Side-chain replacements in a minibinder against ribosomal protein uL11

Target, large ribosomal subunit protein uL11 from Pseudomonadota: MSRRIQARIKLRIPAGQANPSPPVGPILGQKGINIMNFCKTFNDRTRSIEKGTIVSASIHLYSDKNFDLIIKTSPTSELLKKFSGTEIGSPKPNSEKSGKISKNQIEKIAKIKMSDMNTRNLSSIMRSIEGTARSMGIKIEK

Starting binder, 64 residues: ESEELRMFKGHLAANQFEIVYAKRKVAEKDGDNRAEYERYLRENQENARFNRIRVAELEEEERQ

Co-folded model of the target and the binder:
Amino acid sequence: MSRRIQARIKLRIPAGQANPSPPVGPILGQKGINIMNFCKTFNDRTRSIEKGTIVSASIHLYSDKNFDLIIKTSPTSELLKKFSGTEIGSPKPNSEKSGKISKNQIEKIAKIKMSDMNTRNLSSIMRSIEGTARSMGIKIEK
Amino acid sequence: ESEELRMFKGHLAANQFEIVYAKRKVAEKDGDNRAEYERYLRENQENARFNRIRVAELEEEERQ
Repeated sequence: MSRRIQARIKLRIPAGQANPSPPVGPILGQKGINIMNFCKTFNDRTRSIEKGTIVSASIHLYSDKNFDLIIKTSPTSELLKKFSGTEIGSPKPNSEKSGKISKNQIEKIAKIKMSDMNTRNLSSIMRSIEGTARSMGIKIEK
Repeated sequence: ESEELRMFKGHLAANQFEIVYAKRKVAEKDGDNRAEYERYLRENQENARFNRIRVAELEEEERQ
């Protein structure tokens, strides 16, 4: 019996913390994937990664309703939080939560991420990281 | 052990696990996605090498 990919699903899920709640459950349930089996598989495959780290999960759904899981660990926001000391998710990002990051730190992050972004253009990677930092409320210093 | 060192150790361990997984998928006789899993294998091997070097650097820094 040949296995053909019927659908590709991409999700961003905290490592070790996949559960049936939205958005994971409804998206996977709509495709006929066993949600509990997925959560168990994902949490097992990511147990070596620090709990709560946001990872990209690519799910290859096959015609027999089985799936393969590909895990990519390239969340720019996690690295930005570590270098800036800022955590996105506070209900009120006030005064001491503004966070700051230097261009030197952005370059360091870009070099770490270069293999994950499948590009050799450091400037392009740095611009992407700067954009993410701005959306998180992090100020970029020279 | 710093948070940065722990992070890279976790990623390295994940790369090593995924290498085993990808090799199994590449070896499947009737797999329609061999080329994709070969690429995934190569990416994880490259990332593991990179992460291993970074772990070694951080461990040396923290010993001093």

The site on the target has a strand surface in the middle, made of R8, H60, Y62 and the stretch from D68 to K72, with loop residues R3 and I5 beside it. Target R45 and the loop from R47 to I49 form one edge. Beyond target T73 lies a helical region that includes P75, E78, L79, K82, I112, K113, S115 and D116. Throughout, nonpolar side chains sit close to charged ones.

The binder has two helices and begins without a reliably predicted position on the target. Each candidate is made from the best design so far, called the parent, and compared with it. All structures and effects described here are computed predictions, plausible but untested by experiment.

1. Problem: After E18T, does the binder hold the target more or less avidly? Solution: Less avidly, the prediction suggests. An acidic side chain in helix 1 becomes a short, branched one that generally suits helices less well. Neither version has a dependable pose, so contacts cannot explain the drop. The starting design remains the parent.

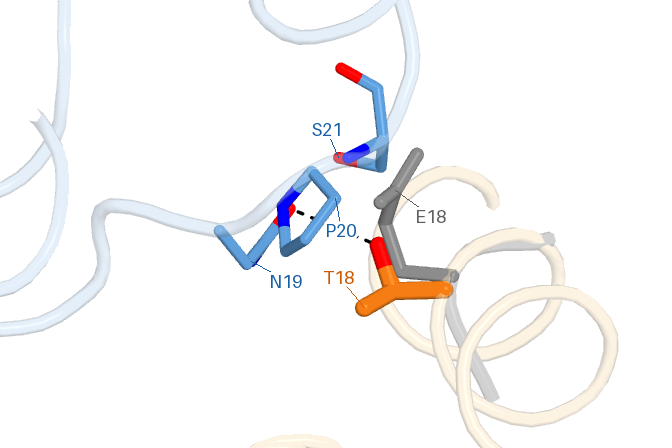
E18T near target N19, P20 and S21, with the old binder laid onto the new pose, the old side chain gray, the new one orange and target residues blue. In every panel, a dashed line is a polar contact in that particular model; the text goes by what most predictions agree on, which may be fewer bonds.

2. Problem: Before ordering the E28D candidate, should we expect it to bind better or worse than the parent? Solution: Neither; predicted binding is about the same. The replacement shortens a helix 1 side chain and keeps its negative charge. The binder's placement stays uncertain, and E28 is retained.

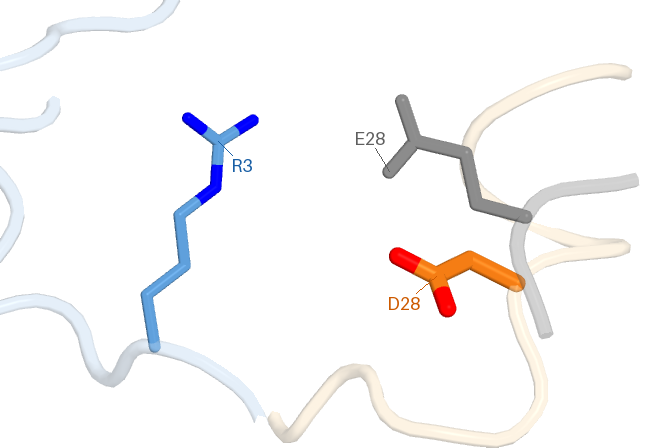
E28D with target R3.

3. Problem: With K25R/N33Y, does the binder attach better than before? Solution: No, it is predicted to attach less well. Position 25 in helix 1 stays positive, while position 33 in helix 2 trades a small amide for a large aromatic ring. No trustworthy pose shows which matters, and neither is kept.

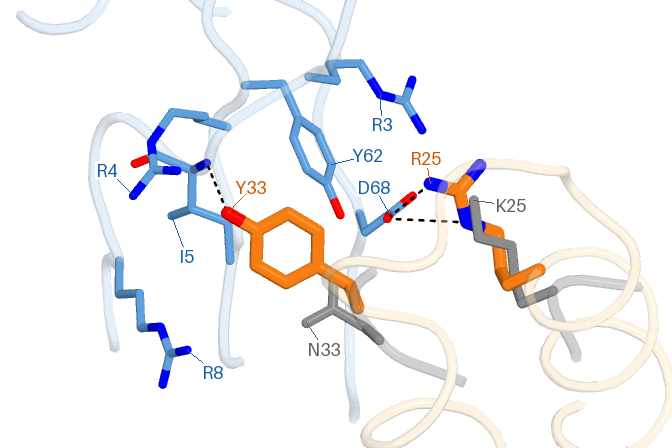
K25R/N33Y among target R3, R4, I5, R8, Y62 and D68.

4. Problem: Does E36D/E43M do anything to binding at all? Solution: Yes, it weakens the modelled binding. One glutamate of helix 2 is shortened and another gives way to uncharged methionine. With the complex unresolved before and after, the cause is unclear. The parent stands.

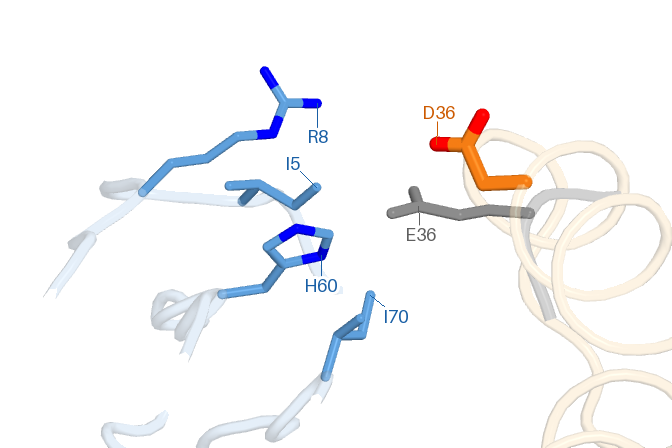
E36D with target I5, R8, H60 and I70.

5. Problem: Suppose R6N is introduced into the binder. What happens to binding? Solution: It is expected to weaken. Early in helix 1, a positive residue gives way to asparagine, a poorer helix former. Either property could matter, but there are no reliable contacts to consult. R6 stays.

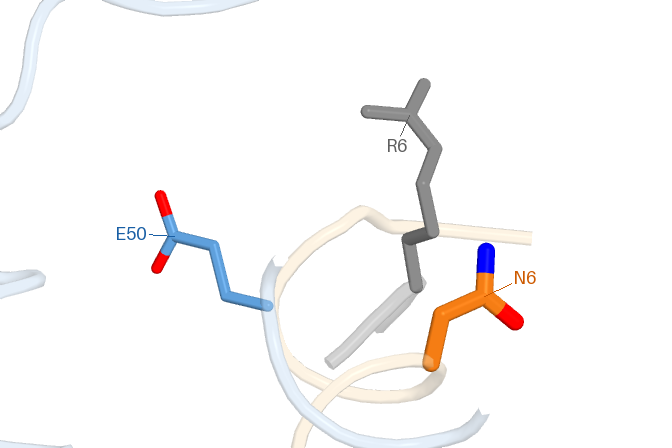
R6N with target E50.

6. Problem: How does binding shift, if at all, with Y37A/E43D? Solution: The prediction shifts downward. Helix 2 loses an aromatic ring at position 37 and some of the reach of its acid at position 43. The binder still finds no definite placement, and both replacements are dropped.

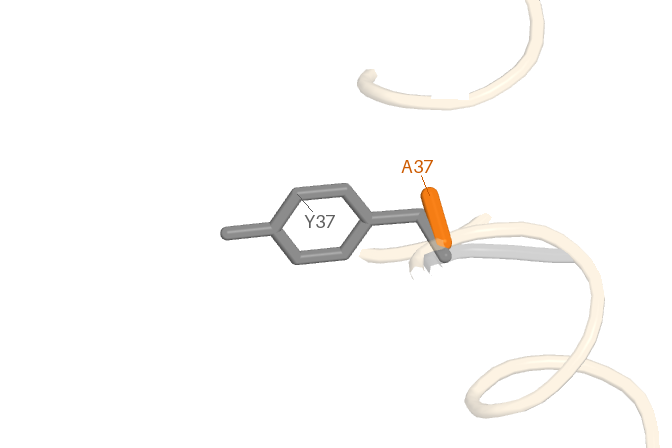
Y37A, with the old binder laid onto the new pose and no target residue near enough to draw.

7. Problem: After G10A/N47E, is the target bound more or less avidly? Solution: Less avidly, according to the model. The pair adds a methyl group to helix 1 and a negative charge to helix 2. Neither design docks convincingly, so the loss has no structural explanation. The starting design is still the parent.

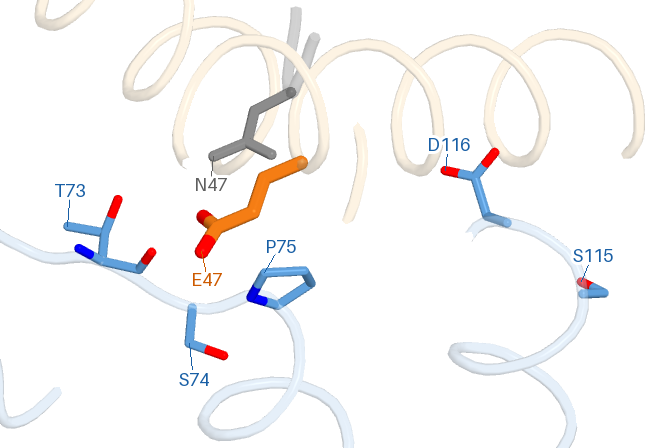
N47E with target T73, S74, P75, S115 and D116.

8. Problem: If we order Y37F/I53R, should it bind better or worse than the parent? Solution: Far better, by prediction, and the binder now takes a well-defined pose. In helix 2, F37 rests against target D68 and I70. Farther along, R53 forms a hydrogen bond to target S115 and a salt bridge with target D116. A nonpolar ring on the strands and a charge pair in the helical region plausibly anchor the helix at two separate points, although their shares of the gain are unknown. This candidate becomes the parent.

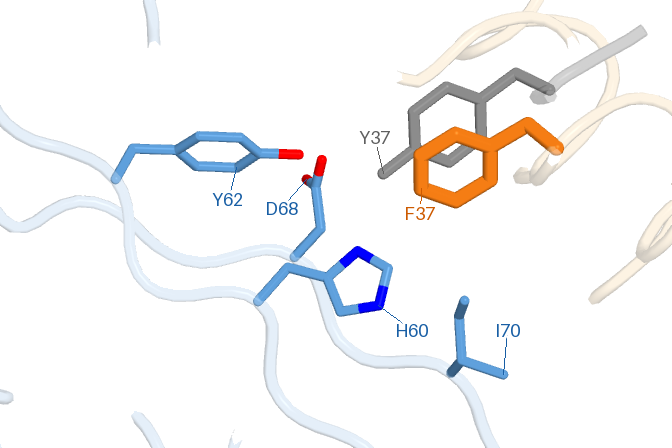
Y37F with target H60, Y62, D68 and I70.

9. Problem: Does the binder attach better after N33L? Solution: Yes, modelled attachment improves. In helix 2, N33 touches target I5 and hydrogen-bonds to target Y62, and leucine keeps only the first of these. Elsewhere, binder F37 gains contact with target H60, binder K25 no longer sits near the like charge of target R3, and binder E36 leaves target I70. A nonpolar partner for target I5, together with these adjustments, seems to outweigh the lost hydrogen bond. N33L is carried forward.

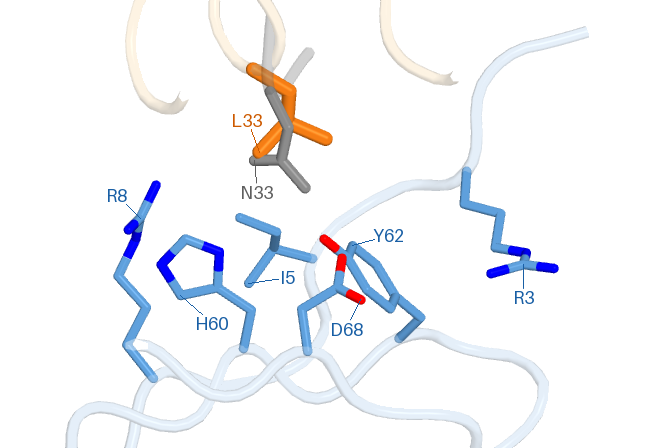
N33L among target R3, I5, R8, H60, Y62 and D68.

10. Problem: Does Y21E/K25H have any effect on binding? Solution: Yes, predicted binding becomes far weaker. In the parent's helix 1, Y21 lies against target R45 and hydrogen-bonds to target D68 and the backbone of target L69. Binder K25 meets the same aspartate through packing and a salt bridge. The candidate has no dependable pose, perhaps because it puts an acid near target D68 while removing a reliable positive partner. Both replacements are discarded.

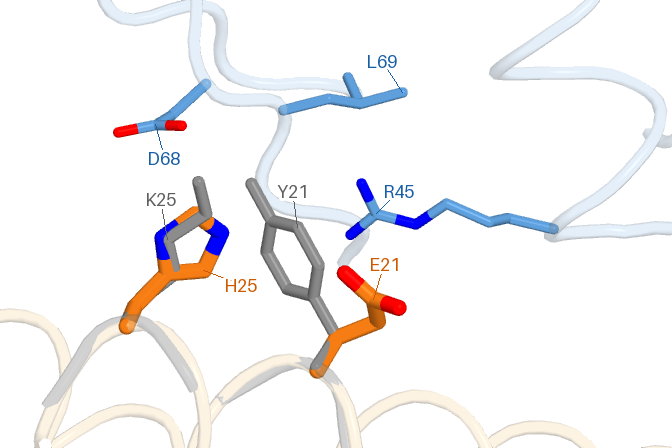
Y21E/K25H laid onto the parent's pose, with target R45, D68 and L69.

11. Problem: Suppose the binder receives M7F/F50Y. What becomes of its binding? Solution: Little change is predicted. Position 7 in helix 1 moves from target E78 to target L79, K82 and F83. In helix 2, F50 touches target P75, I112, K113 and D116, of which Y50 keeps only I112. Binder E4 gains a salt bridge with target K108, but binder F8 loses target L79, and binder R53 loses target S115 and D116. Gains and losses appear to cancel, and the parent is kept.

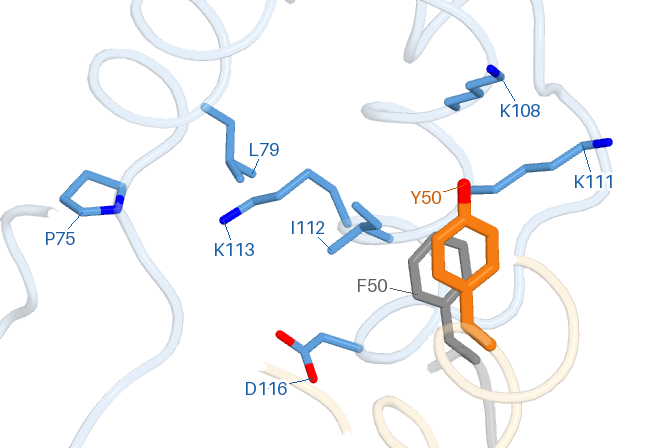
F50Y with target P75, L79, K108, K111, I112, K113 and D116.

12. Problem: Which way, if either, does E36D/Y40M shift binding? Solution: Downward, in the model. Both positions lie in helix 2. D36 keeps the salt bridge with target R8 and still touches target H60, but loses the hydrogen bond to that histidine. M40 stays against target I70, yet has no hydroxyl to bond with the backbone of target I71. The two missing hydrogen bonds may explain the decline, despite a new contact between binder E4 and target K82. Neither replacement is kept.

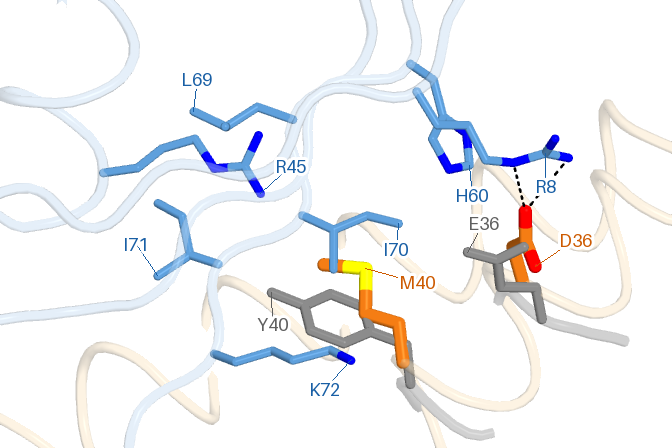
E36D/Y40M with target R8, R45, H60 and L69 through K72.

13. Problem: With F37H/N51Y, does the binder bind more or less avidly? Solution: Less avidly, the prediction indicates. Where F37 sits firmly against target H60, D68 and I70, the smaller, more polar histidine only grazes them. Also in helix 2, Y51 makes fuller contact with target P75 than N51 does. Binder N47 gains contact with that proline and a hydrogen bond to the backbone of target T73, while binder M7 loses target E78. Looser packing at position 37 may outweigh the additions. The parent is unchanged.

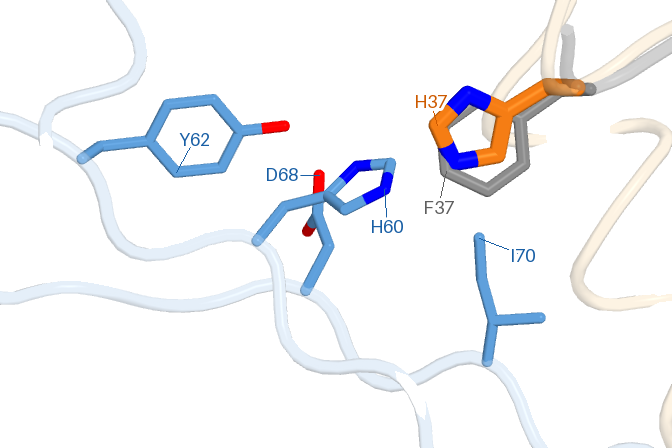
F37H with target H60, Y62, D68 and I70.

14. Problem: Would ordering F37R give us a better or worse binder than the parent? Solution: Far worse; predicted binding drops sharply. The ring that covers target H60, D68 and I70 is gone, and so is any reliable pose. Arginine could in principle pair with target D68, but this patch apparently prefers a flat, nonpolar face to a flexible, charged chain. As a lone replacement, this isolates the importance of position 37. F37 stays.

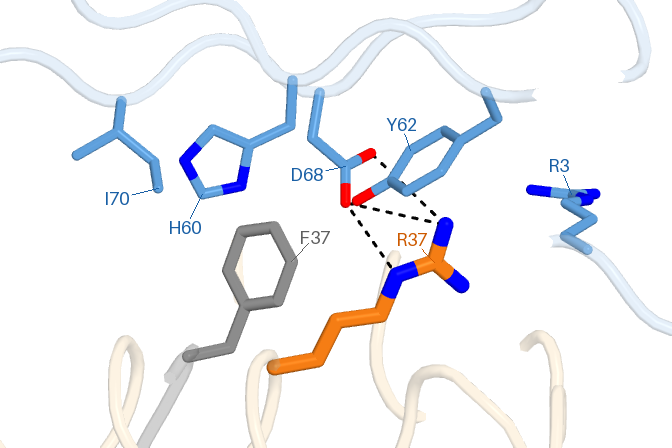
F37R with target R3, H60, Y62, D68 and I70.

15. Problem: Does F8W/Y40D make the binder attach better than before? Solution: No, computed attachment is poorer. Position 8 in helix 1 exchanges target L79 for target P75 and E78. D40 still touches target I70 and gains a salt bridge with target K72, but lacks tyrosine's hydrogen bond to the backbone of target I71. Binder E18 now touches that residue and bonds to its backbone, and binder L33 reaches target Y62. Given these gains, the contacts do not readily explain the loss. The parent stands.

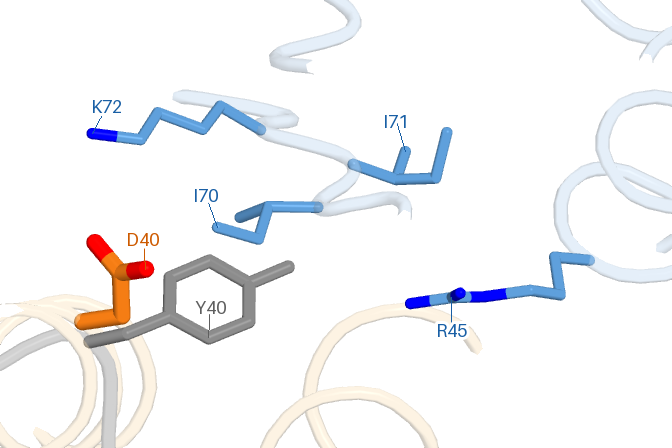
Y40D with target R45, I70, I71 and K72.

16. Problem: Does A14F/N47H change binding at all? Solution: Yes, it strengthens predicted binding. In helix 1, A14 touches target I49 and hydrogen-bonds through its backbone to target S48. F14 keeps both interactions and also reaches target R45, I71 and T73, while binder F17 gains contact with target R47. Position 47 in helix 2 only brushes target T73, before and after. The ring filling spare room is the likelier cause, though no candidate separates the two replacements. Both are carried forward.

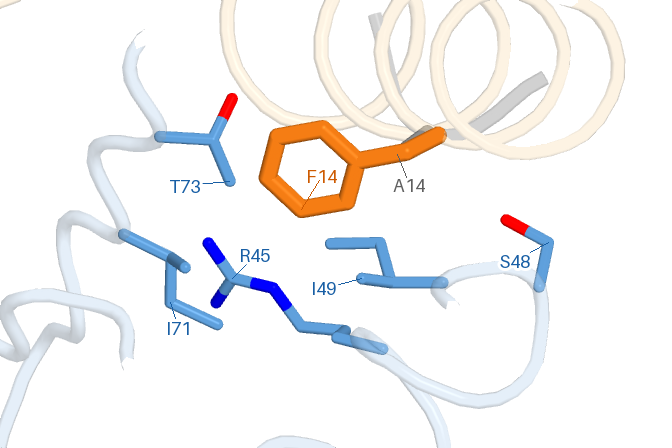
A14F with target R45, S48, I49, I71 and T73.

17. Problem: Suppose F37W/E46Y is introduced into helix 2. What happens to binding? Solution: It is predicted to weaken. W37 keeps target D68 and I70 but loses target H60. E46 has no lasting contact, and Y46 merely skims target S115 and D116. Binder F50 also comes away from target P75 and D116. The added bulk at either position may disturb how the helix sits. Neither replacement is retained.

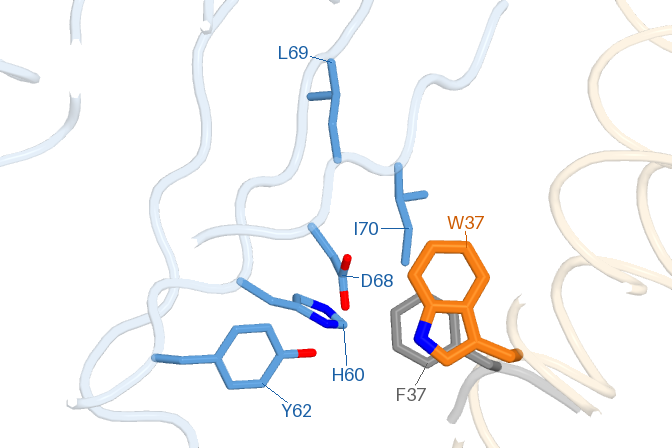
F37W with target H60, Y62, D68, L69 and I70.

18. Problem: How does binding shift, if at all, with F37G/Y40M? Solution: Steeply downward, in the prediction. The parent's two rings together cover target H60, D68, I70 and I71, and binder Y40 bonds to the backbone of the last. Without them, no convincing pose remains. Y40M accompanies a milder loss in candidate 12, so glycine, which has no side chain and tends to loosen helices, is probably the larger cause. The parent is kept.

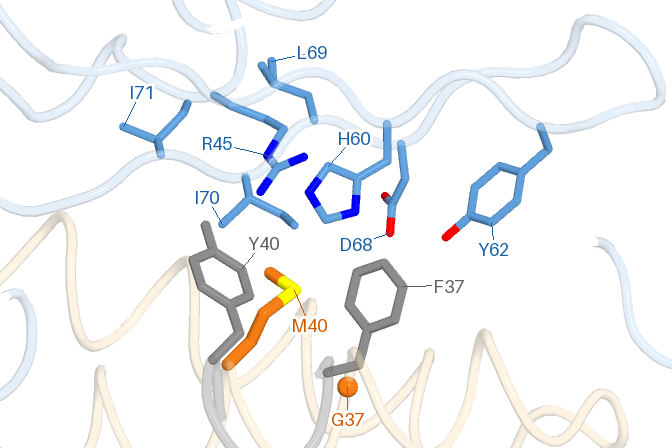
F37G/Y40M with target R45, H60, Y62 and D68 through I71.

19. Problem: After H11M/F50Y, does the binder hold the target more or less avidly? Solution: Apparently neither; modelled binding looks about the same. Position 11 in helix 1 trades target T73 and E78 for target I49. Position 50 trades target P75, I112 and D116 for target M114. Each new side chain finds another surface to rest on, which may make up for what it leaves. The parent stays.

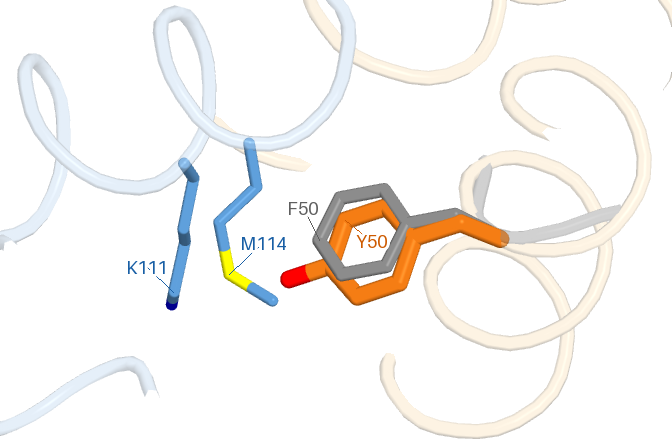
F50Y with target K111 and M114, the old binder laid onto the new pose.

The best design overall is candidate 16. It carries A14F/N33L/Y37F/N47H/I53R and is predicted to bind far better than the start.

Its sequence: ESEELRMFKGHLAFNQFEIVYAKRKVAEKDGDLRAEFERYLRENQEHARFNRRRVAELEEEERQ

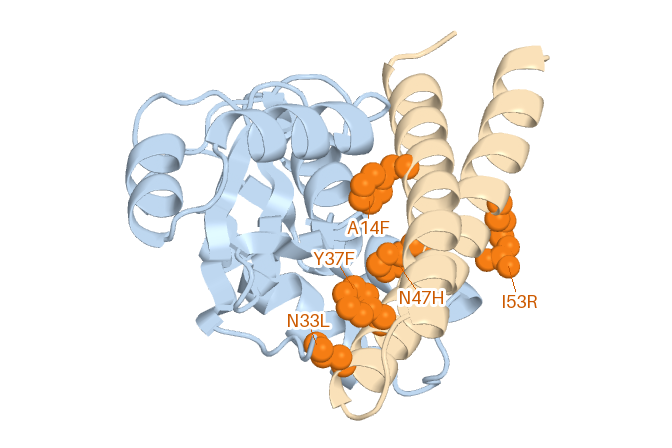
The whole final complex, with the target pale blue, the binder pale orange and side chains that differ from the start as orange spheres.

The predictions favor a binder that covers the target's strands with nonpolar and aromatic side chains. The clearest preference is phenylalanine at binder position 37, against target H60, D68 and I70. Leucine at position 33 suits target I5, and tyrosine at position 40 combines packing with a hydrogen bond to the backbone of target I71. On helix 1, the favored design has phenylalanine at position 14, reaching target R45, I49, I71 and T73, and tyrosine at position 21, bonded to the backbone of target L69.

Around this core, the predictions favor complementary charges: binder K25 and K29 with target D68, binder E36 with target R8, and binder R53 with target D116. Binder E3, E18 and E43 pair with target K82, R45 and K72, respectively. Many of these preferences rest on paired replacements or on modelled contacts alone. Binder positions 7, 11 and 50 appear more tolerant, at least of the large uncharged residues tried.

The predictions argue most directly against arginine at position 37, and candidates with glycine, histidine or tryptophan there also fall behind phenylalanine. They likewise disfavor giving up binder Y21 and K25 together, shortening the glutamates at positions 18, 36 and 43, or exchanging Y40 for methionine or aspartate.